# Substitutions in a nanobody against a HEPN domain protein

The starting design was a 117-residue nanobody that sat against a helical face of its target, a Cthe_2314 family HEPN domain-containing protein from Pseudomonadota. Every structure and every effect on binding described here was computed, and none was measured.

Target sequence: MSAIGKFIPKSGAECRIEIDNAFKNMSITLEYLKHQEYQGSSYKFSDHHSFHIENFLLRLTSVVDRSYLLAGSTMLMENSKIERLGGKSNINKELRLFSSTSVDILSKMEQSIAHLRESRNQVAHQAGFSSKNICILQAIENSELESISVKKITDFMSYDEIKKLVIKEPIEDFERVLSVMDDLVQQLINSLSFVYSGVVRHT

Starting nanobody: QLQLVESGGGLVQAGGSMRLSCAASGFTDDYGIGWHRQAPGKQRELVAKIRRYVILYDDSVKGRFTISRDNTKNTVYLQMNSLKVEDTAVYYCAAFIFVGTTPVLYWGQGTQVTVSS

The predicted pose of the binder on its target:
Amino acid sequence: MSAIGKFIPKSGAECRIEIDNAFKNMSITLEYLKHQEYQGSSYKFSDHHSFHIENFLLRLTSVVDRSYLLAGSTMLMENSKIERLGGKSNINKELRLFSSTSVDILSKMEQSIAHLRESRNQVAHQAGFSSKNICILQAIENSELESISVKKITDFMSYDEIKKLVIKEPIEDFERVLSVMDDLVQQLINSLSFVYSGVVRHT
Amino acid sequence: QLQLVESGGGLVQAGGSMRLSCAASGFTDDYGIGWHRQAPGKQRELVAKIRRYVILYDDSVKGRFTISRDNTKNTVYLQMNSLKVEDTAVYYCAAFIFVGTTPVLYWGQGTQVTVSS
Repeated sequence: MSAIGKFIPKSGAECRIEIDNAFKNMSITLEYLKHQEYQGSSYKFSDHHSFHIENFLLRLTSVVDRSYLLAGSTMLMENSKIERLGGKSNINKELRLFSSTSVDILSKMEQSIAHLRESRNQVAHQAGFSSKNICILQAIENSELESISVKKITDFMSYDEIKKLVIKEPIEDFERVLSVMDDLVQQLINSLSFVYSGVVRHT
Repeated sequence: QLQLVESGGGLVQAGGSMRLSCAASGFTDDYGIGWHRQAPGKQRELVAKIRRYVILYDDSVKGRFTISRDNTKNTVYLQMNSLKVEDTAVYYCAAFIFVGTTPVLYWGQGTQVTVSS
């Protein structure tokens, strides 16, 4: 009782605060992603927009990582087993002994962001975020008017039309994924609360 | 007693605006709340929902509808702009909580919104 109470409430409370802050910060980032202009900067629109997309992607994946840490912390796992390479596998292995439901929820979190994994890995390896439409926008922003490649693009769509696509495309997906993730985090917290209370484990 | 009371529906011309309100009472935990709608002969569909920092809109209303929440009054609002005939429906306020992993929905009585051409 006392040892579990000392570790779980204190460590779990920190993980939950970090997750809540990540949701707040991602919501703020979505507000920036809706801007048509970034005033007061020597950097281009595409630089700012990519910066905010990168920030969102890193925070989104950190919610998944911190959800695993919350589960490991709830089970009083040693930090060396949860913070290193293979830590998620160790957490799932232990968690399955107490709650297969919690393992399933964590798996659903991973699947909800699976389509963003390549983009996030590029950001994590310091390659930055890139998409077709952002690359096109950058080419226009950084090119002279007489470039054949830029002229072919702008004959087809204006800079402002491409910019509207660049703004709209990530927002729809990010809002949906954020909502799905919020639901899954609440389900996980509820599932771990049952395990924490020391009540019956499912067989 | 858990209660949701909608107000603000009625008749409006296409291109017009309308604001719906939903007063929630009896909810003690952190809960999500939003709006669903049901057009004649169609299934009830989500319009918008809000929970803490997270807002979701149906694609058909993005940019036209805005959901907001006043926690001091336990009231959620749906501001509907640039209304279309296709928006004609009964609009239901809905609150949701999770009991374990199961979402539980609580419904209001609904308010009719009619958009005339």

Residues are numbered sequentially along each chain, not by an antibody scheme, and belong to the nanobody unless identified as the target's.

CDR2 faced an acidic surface, forming salt bridges from Lys49 to target Asp183, from Arg51 to target Asp182, and from Arg52 to target Asp20 and Asp182. Tyr53 and Val54 rested against target Phe23. In CDR3, Phe98, Gly100 and Thr101 met the stretch around target Gln187 and Asn190. In the framework, Lys62 paired with target Glu175, while Asp59 lay near the similarly charged target Glu172.

## The helix bearing target Asp182 and Asn190

The first mutant was G100Q, at a CDR3 glycine whose backbone hydrogen-bonded to target Asn190. Predicted binding was reduced, and the starting sequence remained the working design. The mutant could not be placed reliably, but the loop may have needed glycine's small size or backbone freedom to approach the helix.

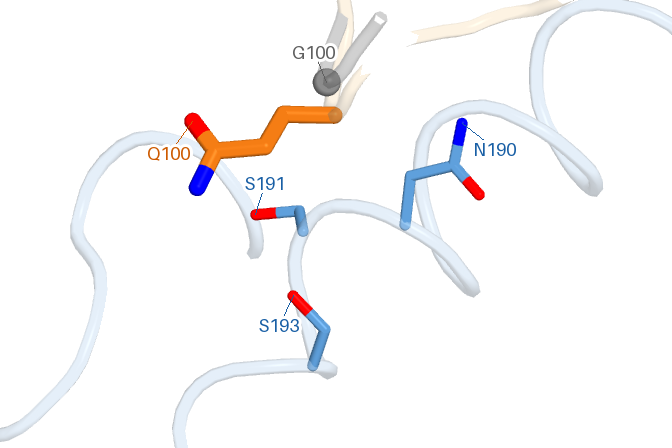
G100Q near target Asn190, Ser191 and Ser193, with the old residue in gray, the new side chain in orange and target residues in blue. Only one of the repeated predictions is pictured each time, with dashes for its possible hydrogen bonds; some don't hold up in repeat predictions, and the text doesn't count them.

R51G removed a CDR2 side chain that formed a salt bridge with target Asp182 and lay against target Gln186, hydrogen-bonding to it. This improved predicted binding, and the mutant became the working design. Gly51 only grazed target Asp182, and the nanobody shifted. Asp29 and the Asp30 backbone reached target Asn190, Arg52 traded its salt bridges for a backbone hydrogen bond to target Asp182, and Tyr53 left target Lys24. The benefit probably came from this new seating as a whole.

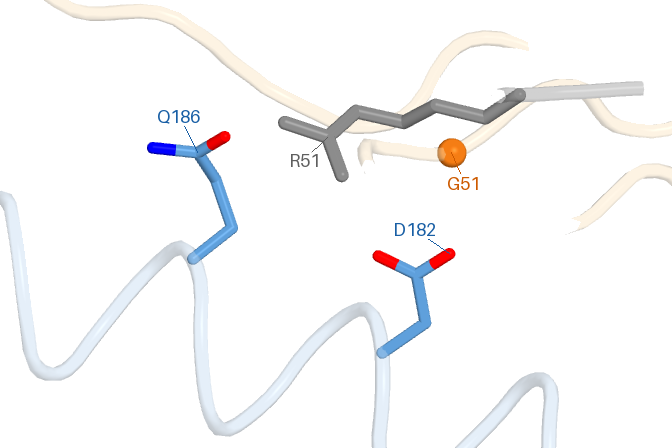
R51G beside target Asp182 and Gln186.

## CDR2 between target Phe23 and Asp182

In the shifted pose, Arg52 hydrogen-bonded to target Gln186 and leaned on target Ile189, though it also sat near the positive charge of target Arg16. With R52Q, predicted binding was sharply reduced. Gln52 kept the backbone bond to target Asp182 and touched target Gln186, but no longer hydrogen-bonded to it or reached target Ile189. Tyr53 lost target Ile19, and the backbone bonds from Asp30 to target Asn190 and from Phe96 to target Gln187 disappeared, although Phe98 gained contact with target Asn190. Arginine's reach seemed to support this particular pose.

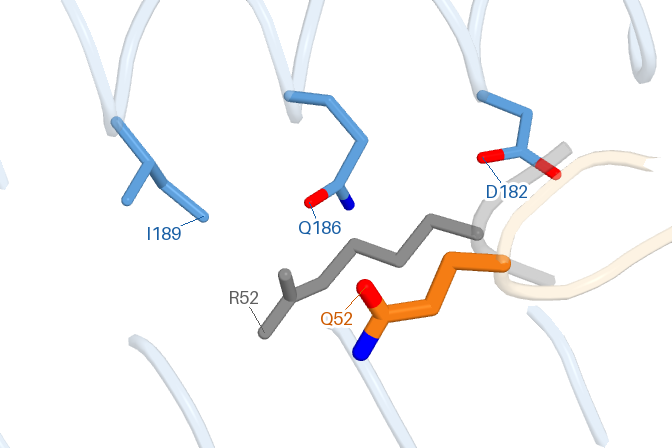
R52Q with target Asp182, Gln186 and Ile189.

G51Q+V54Y enlarged both Gly51, at the edge of target Asp182, and Val54, which nestled against target Leu178, Ser179 and Asp182. The pair greatly reduced predicted binding and left no dependable model of the complex. Tyrosine may have crowded valine's site, but the two substitutions were not tested separately.

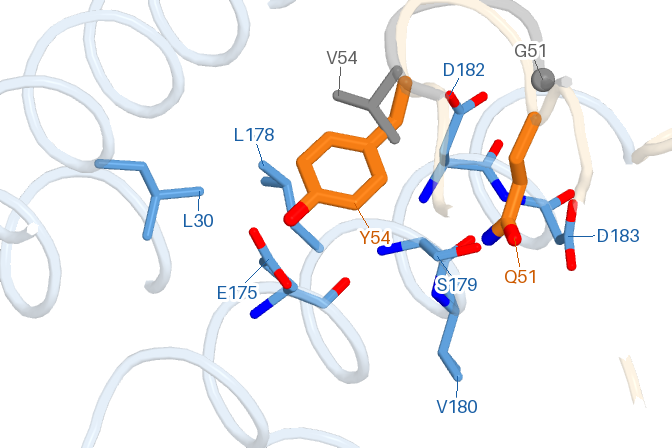
G51Q+V54Y laid onto the working design's pose, near target Leu178, Ser179, Asp182 and Asp183.

R52N+L56E shortened the residue touching target Gln186 and Ile189, and replaced a leucine lying against target Glu175 and Ser179. Predicted binding was strongly reduced, and the nanobody's position became uncertain. Repulsion between Glu56 and target Glu175 was one plausible cause, and the loss of arginine's reach was another.

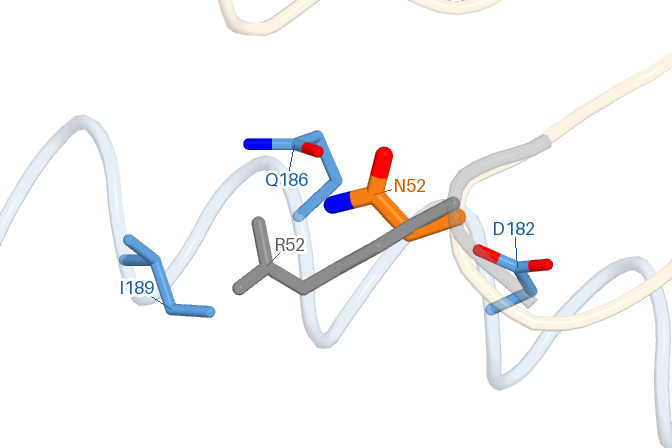
R52N overlaid on the working design's pose, with target Asp182, Gln186 and Ile189.

R52W+Y53V changed the same arginine together with Tyr53, which lay among target Ile19, Asp20, Phe23 and Asp182 and hydrogen-bonded to target Asp20. The result was a large reduction in predicted binding, without a trustworthy pose. Valine probably could not span the space the ring had filled, although the bulky tryptophan could also have been responsible.

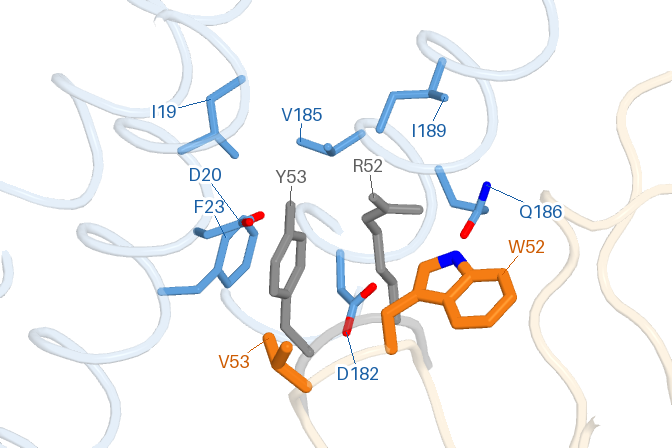
R52W+Y53V placed on the working design's pose, among target Ile19, Asp20, Phe23, Gln186 and Ile189.

Y53H changed that tyrosine alone, keeping an aromatic ring at the position facing target Phe23 and Asp20. Predicted binding was severely reduced, and no contacts could be assigned with confidence. Histidine is smaller and more polar, so it likely reproduced neither tyrosine's packing nor the reach of its hydroxyl.

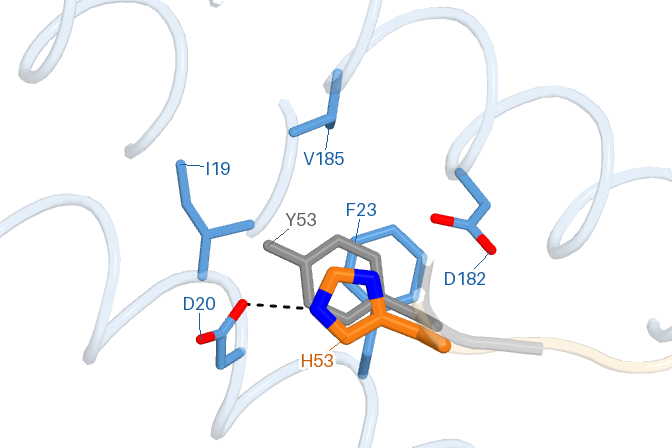
Y53H among target Ile19, Asp20, Phe23 and Asp182.

G51R+R52N restored arginine beside target Asp182 while removing the one that contacted target Gln186 and Ile189. Predicted binding was heavily reduced, with no well-defined complex. Since the sequence amounted to the starting design plus R52N, it suggested that Arg51 could not make up for a short asparagine next door.

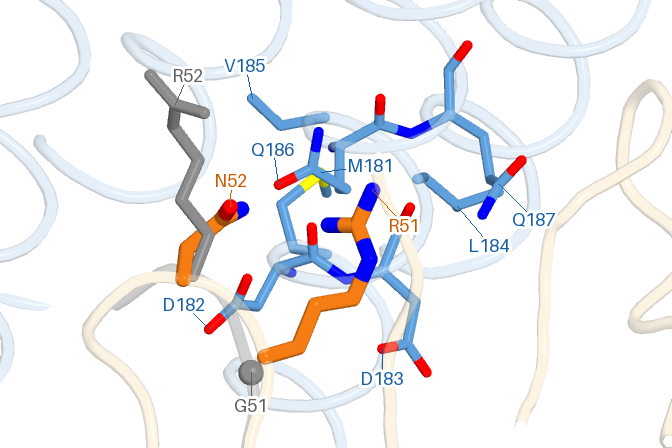
G51R+R52N superimposed on the working design's pose, along target residues Met181 to Gln187.

V54D put a carboxylate where valine had touched target Leu178, Ser179 and Asp182. It reduced predicted binding by a wide margin, and the mutant had no convincing placement. Exchanging a nonpolar side chain for a charged one probably cost packing and added repulsion from target Asp182.

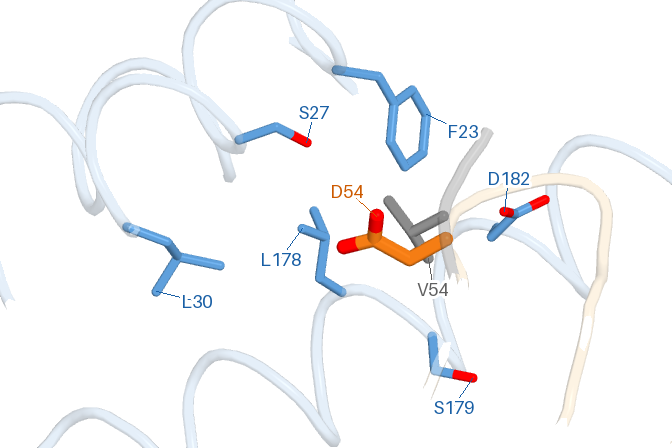
V54D laid onto the working design's pose, near target Phe23, Leu178, Ser179 and Asp182.

## The target's acidic patch and the surrounding loops

G51R+L105Y replaced the glycine that skimmed target Asp182, along with a CDR3 leucine that had no consistent target contact. Predicted binding was improved, and both substitutions entered the working design. Arg51 regained its salt bridge to target Asp182 and its contact with target Gln186, while Tyr105 made no stable contact.

The pose moved back toward the original one. Arg52 left target Arg16 and paired with target Asp20, Tyr53 recovered target Lys24 and a backbone bond to target Ser27, and Asp29 and Asp30 released target Asn190. Only L105Y now distinguished this design from the start, which pointed to an indirect benefit from Tyr105, perhaps through CDR3 shape. The contacts did not explain it.

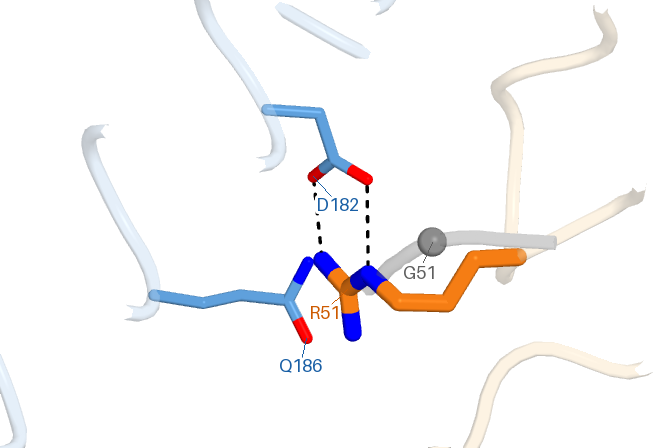
G51R beside target Asp182 and Gln186.

Y53R+F98I replaced two aromatic residues: Tyr53, now against target Phe23 and Lys24, and Phe98, against target Asp183 and Gln187. A steep reduction in predicted binding followed, and the pose was unresolved. Either ring could have been important, and Arg53 might also have been repelled by target Lys24.

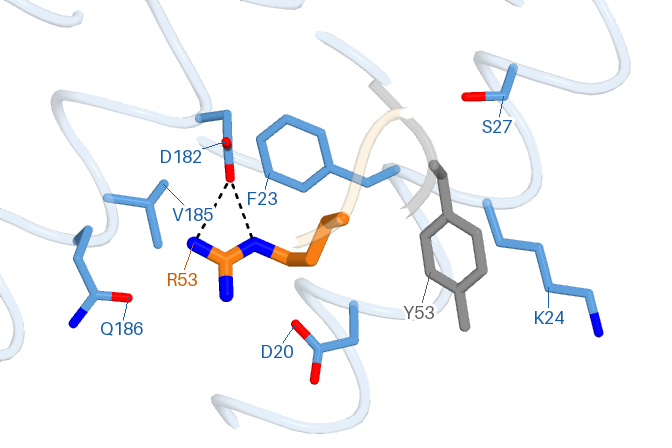
Y53R with target Asp20, Phe23, Lys24 and Ser27.

D30S+K49I removed the charges of Asp30, now without a lasting target contact, and Lys49, the salt-bridge partner of target Asp183. Predicted binding was greatly reduced, and no reliable arrangement emerged. K49I was the likelier cause because it put a nonpolar group by a carboxylate, but this mutant did not isolate it.

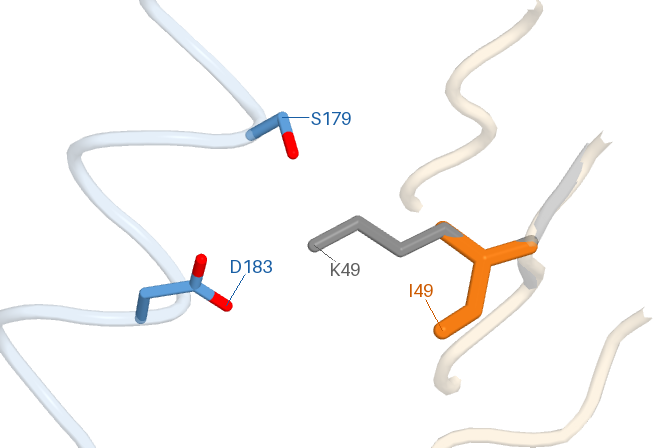
K49I overlaid on the working design's pose, near target Ser179 and Asp183.

R52Q was then made in this working design, where Arg52 formed a salt bridge with target Asp20. Predicted binding was essentially unchanged, and arginine was kept. Gln52 only brushed target Asp20, and the Phe98 backbone gained a hydrogen bond to target Asn190. The salt bridge thus appeared dispensable. The same substitution had been costly in the Gly51 design, probably because Arg52 had different partners in that pose.

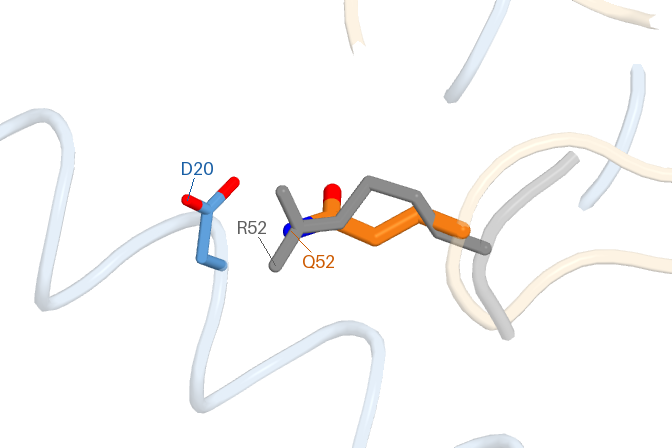
R52Q next to target Asp20.

V54N introduced a neutral amide where valine fitted against target Phe23, Leu178, Ser179 and Asp182. Predicted binding was strongly reduced. Asn54 still touched target Leu178 and hydrogen-bonded to target Asp182, but lost target Phe23 and Ser179. Arg52 even gained a salt bridge to target Asp182 and a hydrogen bond to target Gln186. Added polar contacts apparently could not replace compact nonpolar packing, a reading that also fitted the mutants carrying aspartate or tyrosine here.

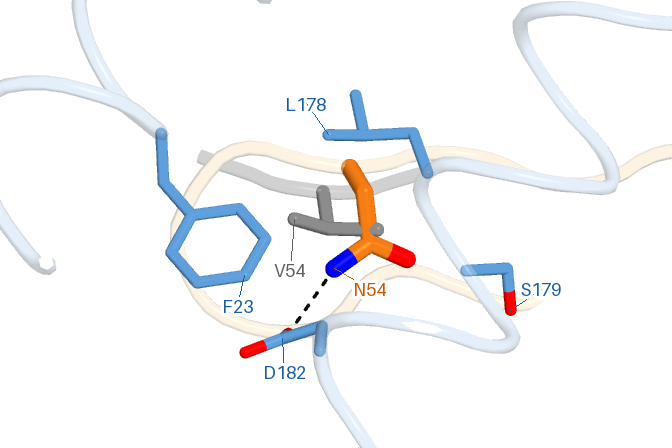
V54N among target Phe23, Leu178, Ser179 and Asp182.

K49Y exchanged the lysine paired with target Asp183 for an uncharged ring. This sharply reduced predicted binding and left the nanobody's placement in doubt. Consistent with the mutant containing K49I, a flexible, positive side chain seemed to suit this acidic spot.

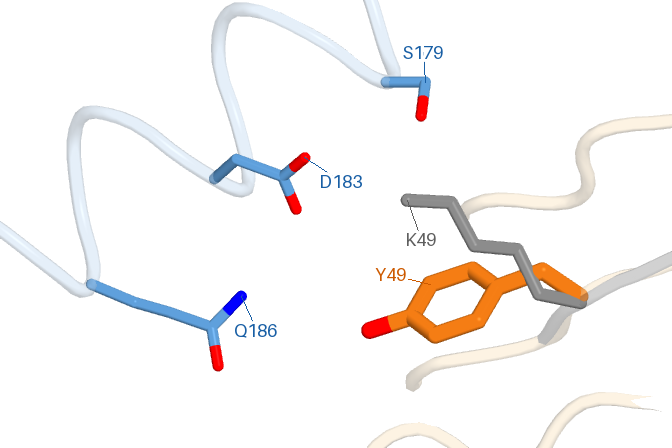
K49Y near target Ser179, Asp183 and Gln186.

R52Y put a ring in place of the arginine paired with target Asp20. Predicted binding was much reduced. Tyr52 found no persistent partner, while the Phe98 backbone bonded to target Asn190. Glutamine had given up the same salt bridge without penalty, so the contacts did not account for the difference. The rigid ring may have suited the loop poorly.

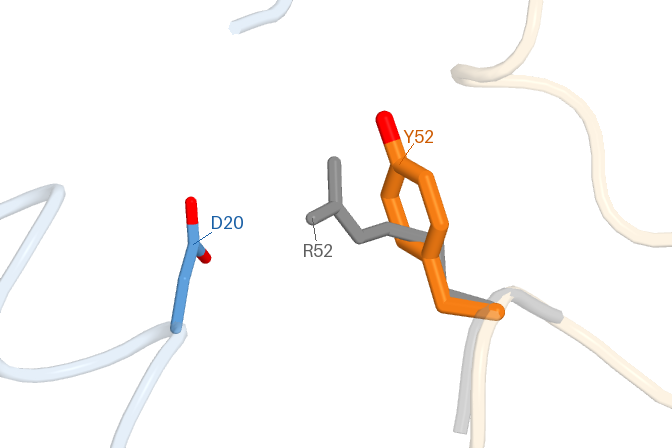
R52Y next to target Asp20.

## The CDR3 loop

P103L replaced a proline that had no regular contact with the target. Predicted binding was improved, and the substitution was kept. Leu103 had no stable partner on the target either, but the Phe98 backbone gained its hydrogen bond to target Asn190. Releasing proline's backbone constraint may have let CDR3 settle better. That bond alone was an incomplete explanation, since it had also appeared with R52Q and R52Y.

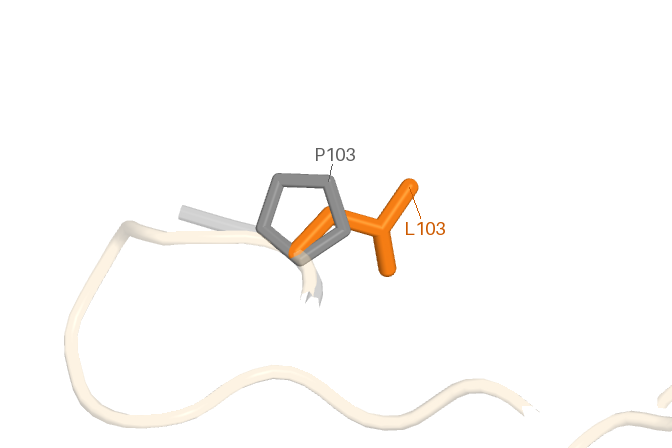
P103L, with no target residue close enough to be drawn.

## What this target wants from a binder

The best design overall was the starting nanobody with P103L+L105Y, and its predicted binding was greatly improved over the start. Its interface was modelled with confidence and closely resembled the original.

Final nanobody: QLQLVESGGGLVQAGGSMRLSCAASGFTDDYGIGWHRQAPGKQRELVAKIRRYVILYDDSVKGRFTISRDNTKNTVYLQMNSLKVEDTAVYYCAAFIFVGTTLVYYWGQGTQVTVSS

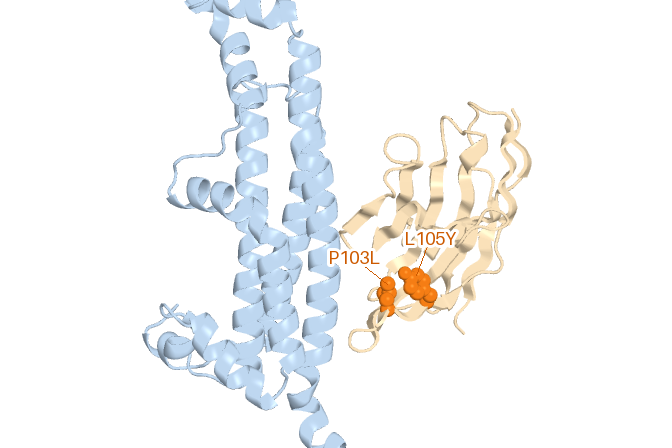
The whole final complex, with the target in pale blue, the nanobody in pale orange and the side chains that differ from the start as orange spheres.

The predictions favored a CDR2 core of tyrosine at position 53, against target Phe23 and Lys24, and compact, nonpolar valine at 54, against target Phe23 and Leu178. Leu56 extended that packing to target Glu175 and Ser179. Lysine was preferred at 49, although its salt bridge was not among the final contacts. Arg51 paired with target Asp182, with glycine workable in a different pose. Arginine was the safest choice at 52, where glutamine was tolerated only in the design carrying Arg51 and Tyr105.

In CDR3, the favored design kept Phe98 and Thr101 against target Gln187 and the backbones of Phe98 and Gly100 bonded to target Asn190, while Leu103 and Tyr105 appeared to help indirectly. The predictions argued against replacing Tyr53, putting polar or acidic residues at 54, placing tyrosine at 49 or 52, and enlarging Gly100 to glutamine.